The target is a putative integron gene cassette protein from bacteria.

Target sequence: MQNNDGIGLMNDTKWDELRIAMYEYPQTLMWRTKDIENGYISEWDAEWYYHFRPSLNSYKTIEWVEILIDDEQTKQEIIKILKKIHVPGEVEETIIRVYGYAKDKYVDYI

Starting antibody Fv, with heavy chain (HC) and light chain (LC) each numbered sequentially: VH: QVQLVQSGAEVKKPGSSVKVSCKASGGTSSKSVVSWVRQAPGQGLEWMGSIIPLSQSTNYAQKFQGRVTITADESTSTAYMELSSLRSEDTAVYYCARLQKPTGEHWGQGTLVTVSS VL: DIQMTQSPSSVSASVGDRVTITCRASQGIIIFLNWYQQKPGKAPKLLIYAIDKLQSGVPSRFSGSGSGTDFTLTISSLQPEDFATYYCQQGYDEPTFGQGTKVEIK

In silico complex, binder last:
Amino acid sequence: MQNNDGIGLMNDTKWDELRIAMYEYPQTLMWRTKDIENGYISEWDAEWYYHFRPSLNSYKTIEWVEILIDDEQTKQEIIKILKKIHVPGEVEETIIRVYGYAKDKYVDYI
Amino acid sequence: QVQLVQSGAEVKKPGSSVKVSCKASGGTSSKSVVSWVRQAPGQGLEWMGSIIPLSQSTNYAQKFQGRVTITADESTSTAYMELSSLRSEDTAVYYCARLQKPTGEHWGQGTLVTVSS
Amino acid sequence: DIQMTQSPSSVSASVGDRVTITCRASQGIIIFLNWYQQKPGKAPKLLIYAIDKLQSGVPSRFSGSGSGTDFTLTISSLQPEDFATYYCQQGYDEPTFGQGTKVEIK
């Protein structure tokens, strides 16, 4: 039962598409997640293939994932990829954040 | 090319611990992943866990959670796997493997750990 | 855990034969399927990753195919150096390996 503590914005298919796209990107991109249930923020990770997975992070518990972007060319390339997947998120100076849930705020598509 | 050299074979008593090292050379990446896989005599392969040396982030197989500790020293390009509370069933060859872009996946030569009284 | 079941357990074949090894996952694993070769006394060697992508330096006689839960490694013309045990491995969830298929040259 979902009691509206957060509005789900992603499904397993979009999370899998994100995982595959980040794995296939030529450079290694660091990521970390925030858990919707307890607010825990993970350590930065580099492994999309083996670590960004349903059983470890449970897609249903991901409030957001942050992707660390260290140059503008990479940022623009990742934005294009994320637009193609059609994910809700925000672009910041060194971070792109993709939301699994909206917690009492509007989250637009990237 | 990346090469991985592991520490030598060990003979251990039940209840003790073992720590195996895995030193990389030849163009390693700071964003690599180091995994540990073991193989008991005459058996298949079993994943134990991995580490991201840059961030020290670890991931352990459920079976080994609580008994395995994986660490890495970036300054020496060396990863370590420590397995505690050893039993005879832990007798195996222990491999390290390093995955990095763009050079792919590289394996160490293996370290035989024999657990016997 | 996702179980990986290989078939056959062993195969005995002649040089030049086409050899096919199958691997079935207990659930869908998308693209997260690798094939490894291991010769006696040696570390495993990655042959194929992401179902069908050939690792650098691996001969083109090796190929992979499949989707969903069913995957195949094919050796189009078996060579004497292909005597080895082959493992599939999934990485969609906690990594697991198949039990292995031993290829013996007649």

All structures and binding outcomes here are computer predictions rather than measurements.

## LC N34D

With LC N34D in place, the binder appears to match the starting design in predicted binding. Like the asparagine in this CDR-L1 position, aspartate hydrogen-bonds to target Y49 and Y50, and it also rests against Y49. Either side chain can accept a bond from a tyrosine hydroxyl, which may explain the tolerance. Elsewhere, LC Y92 loses touch with target D16. The asparagine stays.

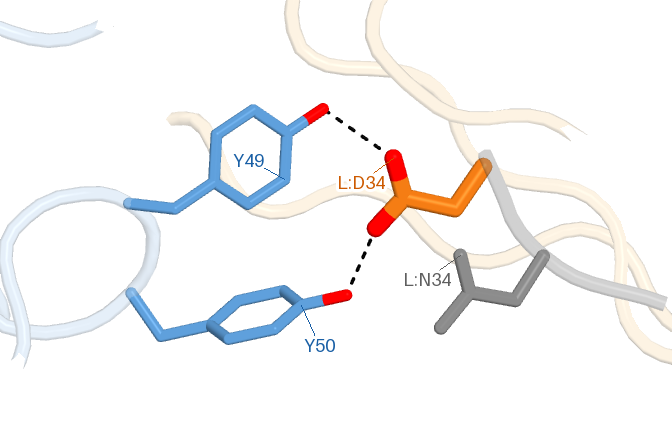
LC N34D beside target Y49 and Y50, with the old side chain gray, the new one orange and target residues blue. The close-ups each come from a single predicted structure, whose polar contacts are dashed; only those that persist from model to model count as bonds in the text.

## HC S57T

Introducing HC S57T is predicted to leave binding intact. This CDR-H2 serine hydrogen-bonds to target D45, whereas threonine bonds to the backbone of target W44. LC K53 gains a salt bridge with target E24, while the bond from HC N59 to target R53 disappears. The exchanges seem to balance, and the swap is not kept.

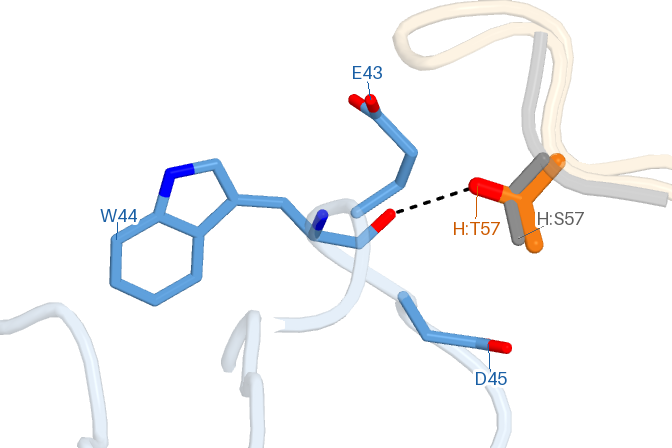
HC S57T near target E43, W44 and D45.

## HC L99K and LC G91I

Once HC L99K and LC G91I are made, the modelled interaction is strengthened. In CDR-H3, a leucine that only grazes target E47 becomes a lysine that forms a salt bridge with it. In CDR-L3, the glycine's backbone bond to target R19 gives way to an isoleucine lying against target Y49 and Y50.

Pairing a charge and covering aromatic surface are both plausible gains, but this variant cannot separate them. It becomes the best design so far, and both swaps carry forward.

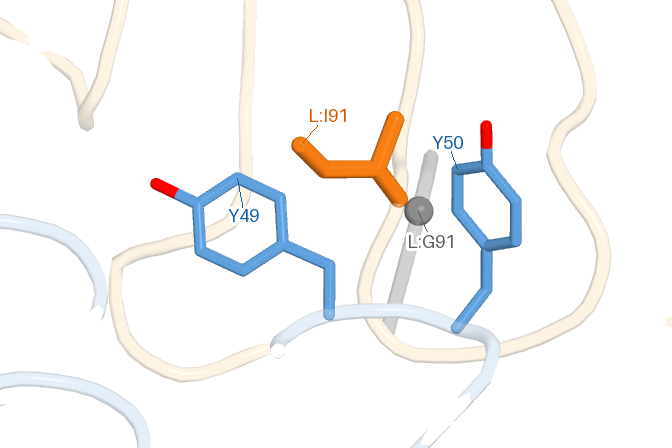
LC G91I against target Y49 and Y50.

## LC D93M

LC D93M may render the binder weaker in predicted affinity than the best design so far. In that design, this CDR-L3 aspartate forms a salt bridge with target R53 and touches target S55. Uncharged methionine only brushes R53. The binder also shifts on the target, and HC K99 loses its bridge to target E47, so removing one charge pair seems to have wider effects. Aspartate stays.

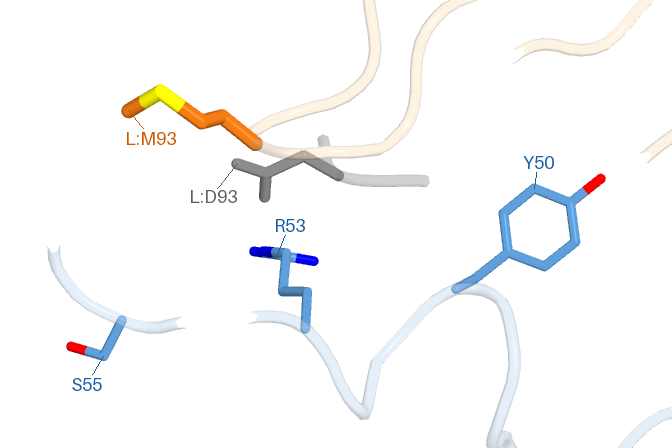
LC D93M with target Y50, R53 and S55.

## LC F32H

Following LC F32H, the binder is expected to bind far less tightly. The CDR-L1 phenylalanine sits against R19 and I20 of the target helix and against target Y49. With histidine, the model cannot place the antibody reliably, so there are no new contacts to interpret. A smaller, more polar ring is probably a poor substitute on this largely nonpolar patch, and F32 is retained.

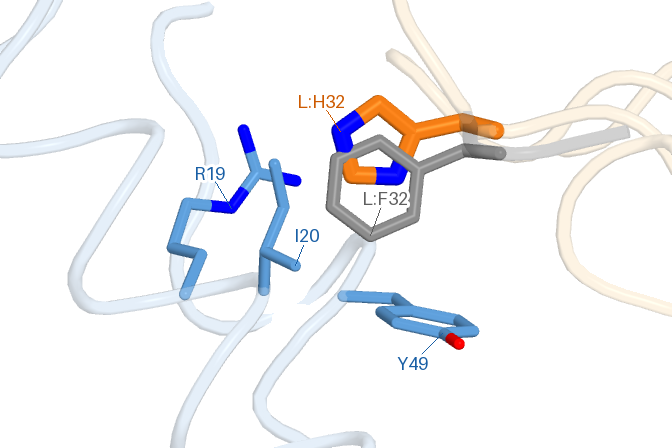
LC F32H laid onto the earlier design's pose, near target R19, I20 and Y49.

## HC V33I

With HC V33I in place, predicted binding is level with the best design so far. Valine and isoleucine both lean on target A46 and E47 from CDR-H1. There is apparently room for the extra carbon, but it finds no new partner, and valine remains.

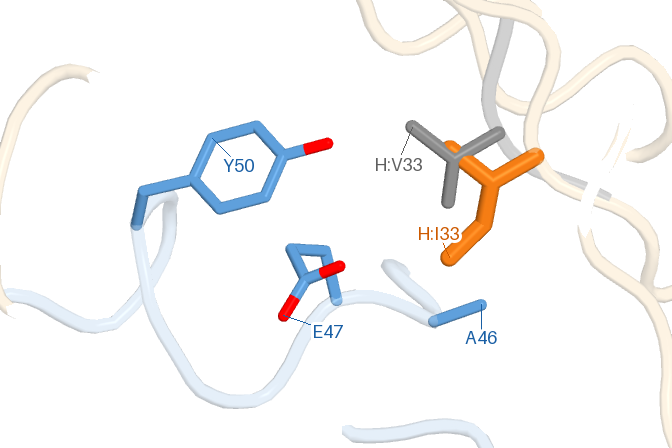
HC V33I beside target A46, E47 and Y50.

## LC I31Y and LC Y49Q

Introducing LC I31Y and LC Y49Q is predicted to lower binding sharply. Beforehand, both positions meet the target helix: LC I31 in CDR-L1 contacts target I20, and the framework residue LC Y49 contacts target Y23. The variant has no dependable binding geometry. A bulky ring at 31 could crowd the helix, and glutamine at 49 removes an aromatic contact, but either or both could be responsible. Neither is kept.

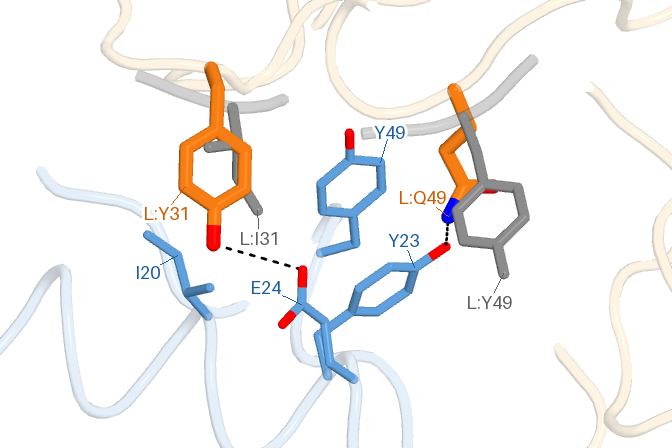
LC I31Y and LC Y49Q with target I20, Y23, E24 and Y49.

## LC I30L

Once LC I30L is made, the computed interaction is stronger. This CDR-L1 position touches target D16 and I20 both before and after, so the contacts do not explain the gain. Leucine branches farther from the backbone than isoleucine and may simply fit the helix surface more comfortably. The swap joins the best design so far.

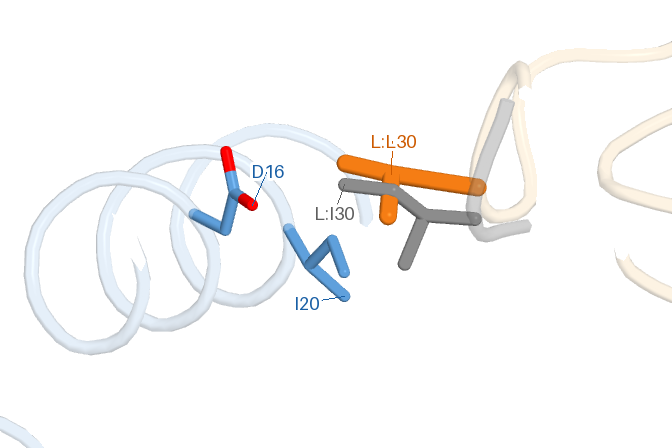
LC I30L against target D16 and I20.

## HC K101H and LC I91F

HC K101H with LC I91F may make the binder less potent, with predicted binding below the best design so far. The CDR-H3 lysine hydrogen-bonds to the backbone of target Y23 and Y25 and runs alongside P26 and Q27. Histidine keeps only Y23 as a partner, perhaps because it lacks the reach.

At LC 91, phenylalanine contacts target Y49 and Y50 and makes a backbone bond to target R19. However, it loses the isoleucine's contact with target Y23 and its backbone-to-backbone bond with target Y50. Either swap could account for the decline, and both are dropped.

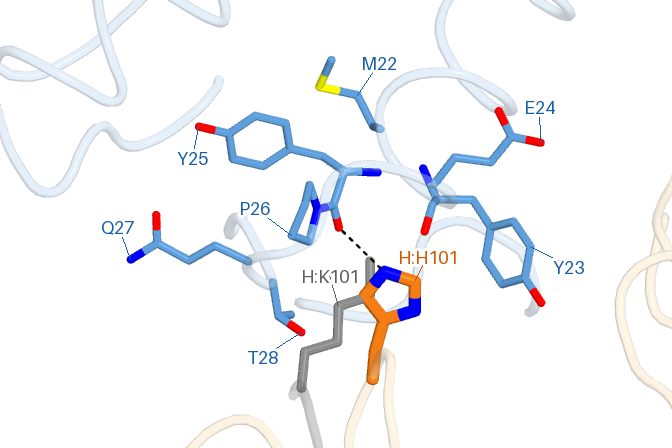
HC K101H beside the target stretch from M22 to T28.

## LC Y49W and LC I91W

Following LC Y49W and LC I91W, the binder is predicted to bind much less tightly. In the best design so far, LC Y49 only skims target Y23, while LC I91 nestles against target Y23 and Y49 and bonds to the backbone of Y50. With the tryptophans, no trustworthy complex emerges. Crowding among the target's tyrosines is a reasonable guess, though it cannot be pinned on either swap. Both are discarded.

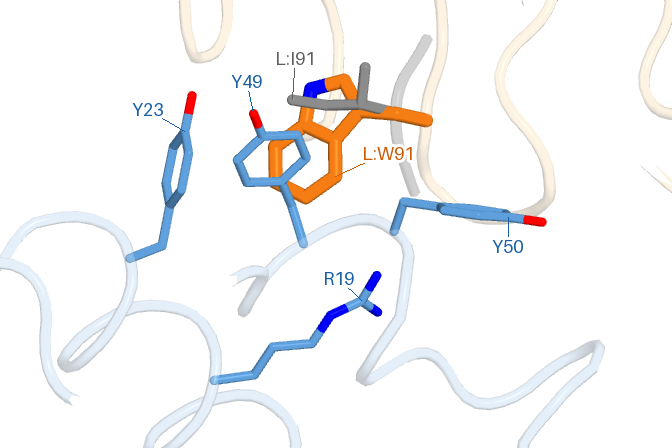
LC I91W laid onto the earlier design's pose, among target R19, Y23, Y49 and Y50.

## HC S57G

With HC S57G in place, the binder appears to underperform the best design so far in modelled binding. The serine by now touches target E43, W44 and D45 only lightly, and glycine makes no consistent contact. Since threonine was tolerated earlier, a small side chain may be useful here, or glycine may make CDR-H2 too flexible. Serine stays.

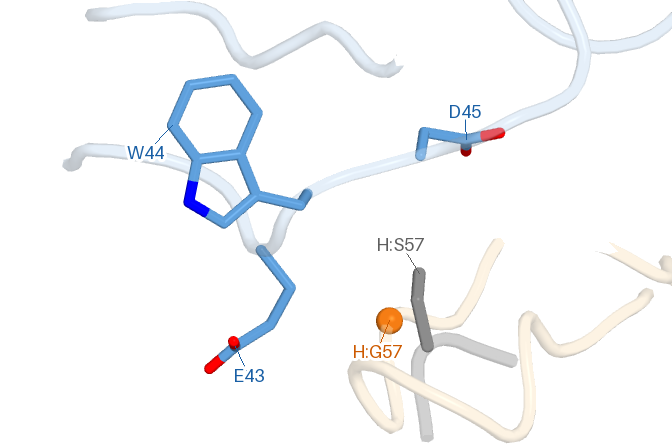
HC S57G near target E43, W44 and D45.

## HC S50I and LC F32Y

Introducing HC S50I and LC F32Y is expected to reduce binding severely. HC S50 in CDR-H2 hydrogen-bonds to target H51, which an isoleucine side chain cannot do. LC F32 is surrounded by target R19, I20, Y23 and Y49, where an added hydroxyl might find neither room nor a partner. The model offers no credible arrangement in which to examine these ideas, and the effects remain entangled. Neither swap carries forward.

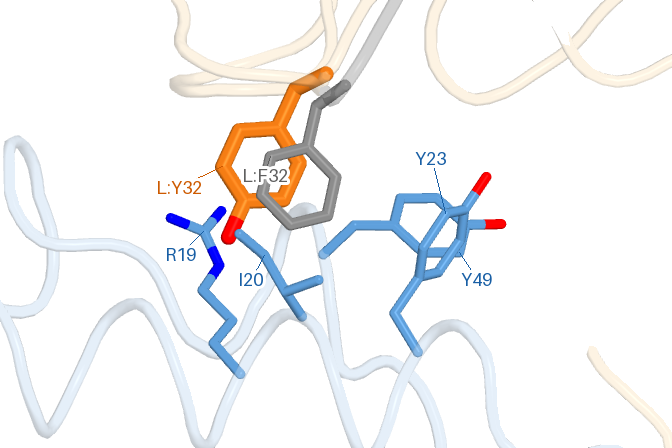
LC F32Y laid onto the earlier design's pose, with target R19, I20, Y23 and Y49.

## HC I52F

Once HC I52F is made, the predicted interaction is strengthened. From CDR-H2, isoleucine contacts target D45 and A46. Phenylalanine keeps both and extends to target M30 and W44, while HC L54 takes over from HC K31 in touching M30. Methionine and tryptophan are good neighbors for an aromatic ring, so the gain probably comes from covering more nonpolar surface. This is now the best design so far.

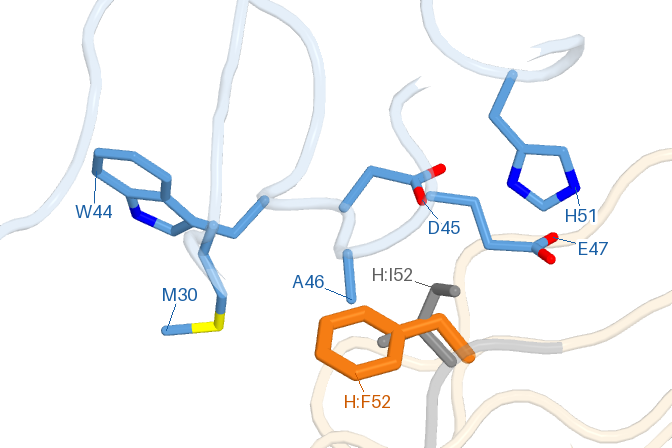
HC I52F among target M30, W44, D45, A46, E47 and H51.

## LC I31F

LC I31F may render the binder far weaker in predicted affinity. Isoleucine here spans target I20, Y23 and E24, but phenylalanine, despite its size, reaches only I20. LC I91 also loses its backbone bond with target Y50, and LC Y92 no longer rests against target R19. The rigid ring seems to sit poorly on the helix, consistent with the earlier variant containing LC I31Y. Isoleucine is retained.

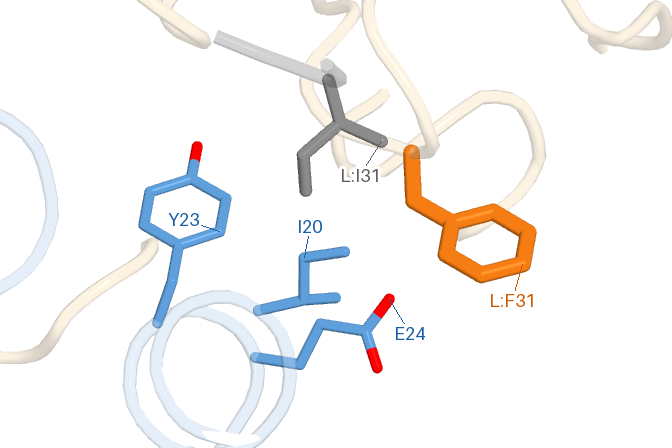
LC I31F beside target I20, Y23 and E24.

## LC I91N

Following LC I91N, the binder is predicted to bind about as tightly as the best design so far. Asparagine preserves the contact with target Y49 and the backbone-to-backbone bond with Y50, and also lies against Y50. LC D93 gains a hydrogen bond to target S55. Moderate size and backbone placement may therefore matter more than hydrophobicity at 91, which would also fit the variants with large rings there. Isoleucine stays.

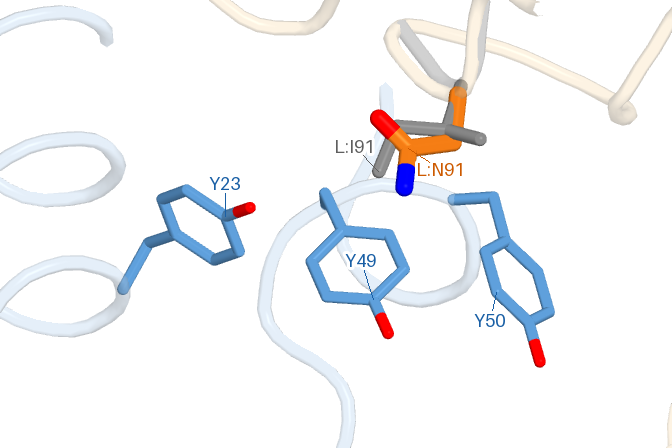
LC I91N with target Y23, Y49 and Y50.

## HC F52Y and HC K101T

With HC F52Y and HC K101T in place, the binder falls far short of the best design so far in computed binding. Tyrosine keeps target M30, D45 and A46 but loses W44. Threonine gives up the lysine's bonds to the backbone of target M22, Y23 and Y25 and its contact with Q27, and merely grazes target E47. The antibody also moves on the target.

Lysine's amine suits the exposed carbonyls at a helix end, so its loss is a plausible cause, but the tyrosine may contribute too. Both swaps are dropped.

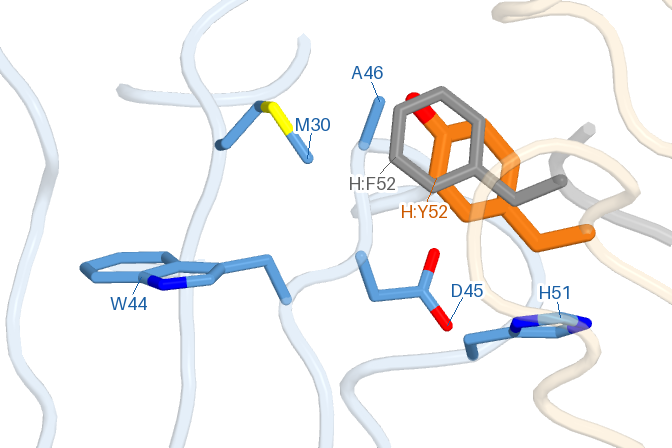
HC F52Y near target M30, W44, D45, A46 and H51.

## HC V33M and LC F32K

Introducing HC V33M and LC F32K is predicted to cut binding drastically. HC V33 rests on target E47, and LC F32 on target R19, I20, Y23 and Y49, but the variant settles into no reliable position. Lysine would put a positive charge in a mostly nonpolar site next to R19. That is a likely problem given LC F32H, although the longer methionine is never tested alone. Neither swap is kept.

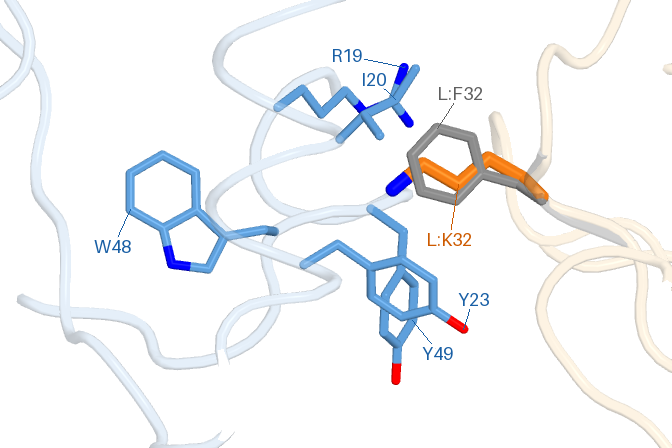
LC F32K laid onto the earlier design's pose, with target R19, I20, Y23, W48 and Y49.

## The final design

The best design overall carries HC I52F, HC L99K, LC I30L and LC G91I. It is predicted to bind far better than the starting antibody, with moderate confidence in the modelled interface.

Final sequence: VH: QVQLVQSGAEVKKPGSSVKVSCKASGGTSSKSVVSWVRQAPGQGLEWMGSIFPLSQSTNYAQKFQGRVTITADESTSTAYMELSSLRSEDTAVYYCARKQKPTGEHWGQGTLVTVSS VL: DIQMTQSPSSVSASVGDRVTITCRASQGILIFLNWYQQKPGKAPKLLIYAIDKLQSGVPSRFSGSGSGTDFTLTISSLQPEDFATYYCQQIYDEPTFGQGTKVEIK

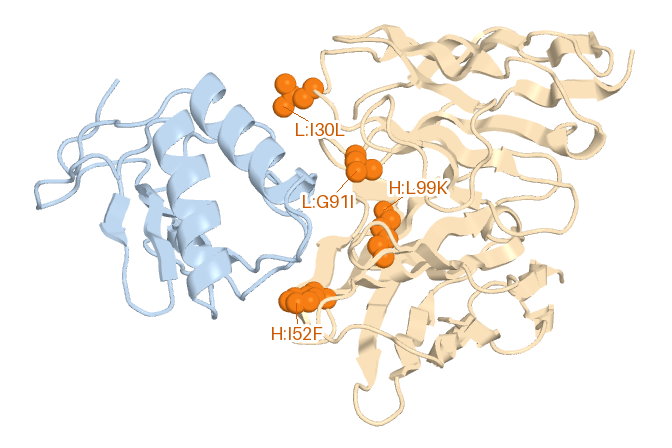
The final complex, with the target pale blue, the binder pale orange and side chains that differ from the start as orange spheres.

## What the target wants

Along the target helix from D16 to E24, the predictions favor closely fitted nonpolar side chains: leucine at LC 30, isoleucine at LC 31 and phenylalanine at LC 32. Every variant that puts a ring at 31 or replaces F32 fares much worse. Against target Y49 and Y50, LC 91 appears to need a medium-sized residue, isoleucine or asparagine, with its backbone bonded to Y50. LC Y92 holds target R19 and R53 nearby.

On the heavy chain, the predictions favor phenylalanine at HC 52, covering target M30 and W44 through A46. They also support keeping HC K101 at the helix end and HC S50 at target H51, although these are changed only in paired swaps. HC 33 accepts valine or isoleucine, and HC 57 serine or threonine. Aspartate at LC 93 is preferred to methionine, and lysine at HC 99 belongs to a favorable pair of swaps, but neither salt bridge is prominent in the final model.

The predictions argue against glycine at HC 57, shorter residues at HC 101, polar replacements at LC 32 and large rings at LC 31 or 91. Added bulk is favored where it reaches more target surface without dislodging its neighbors, as at HC 52.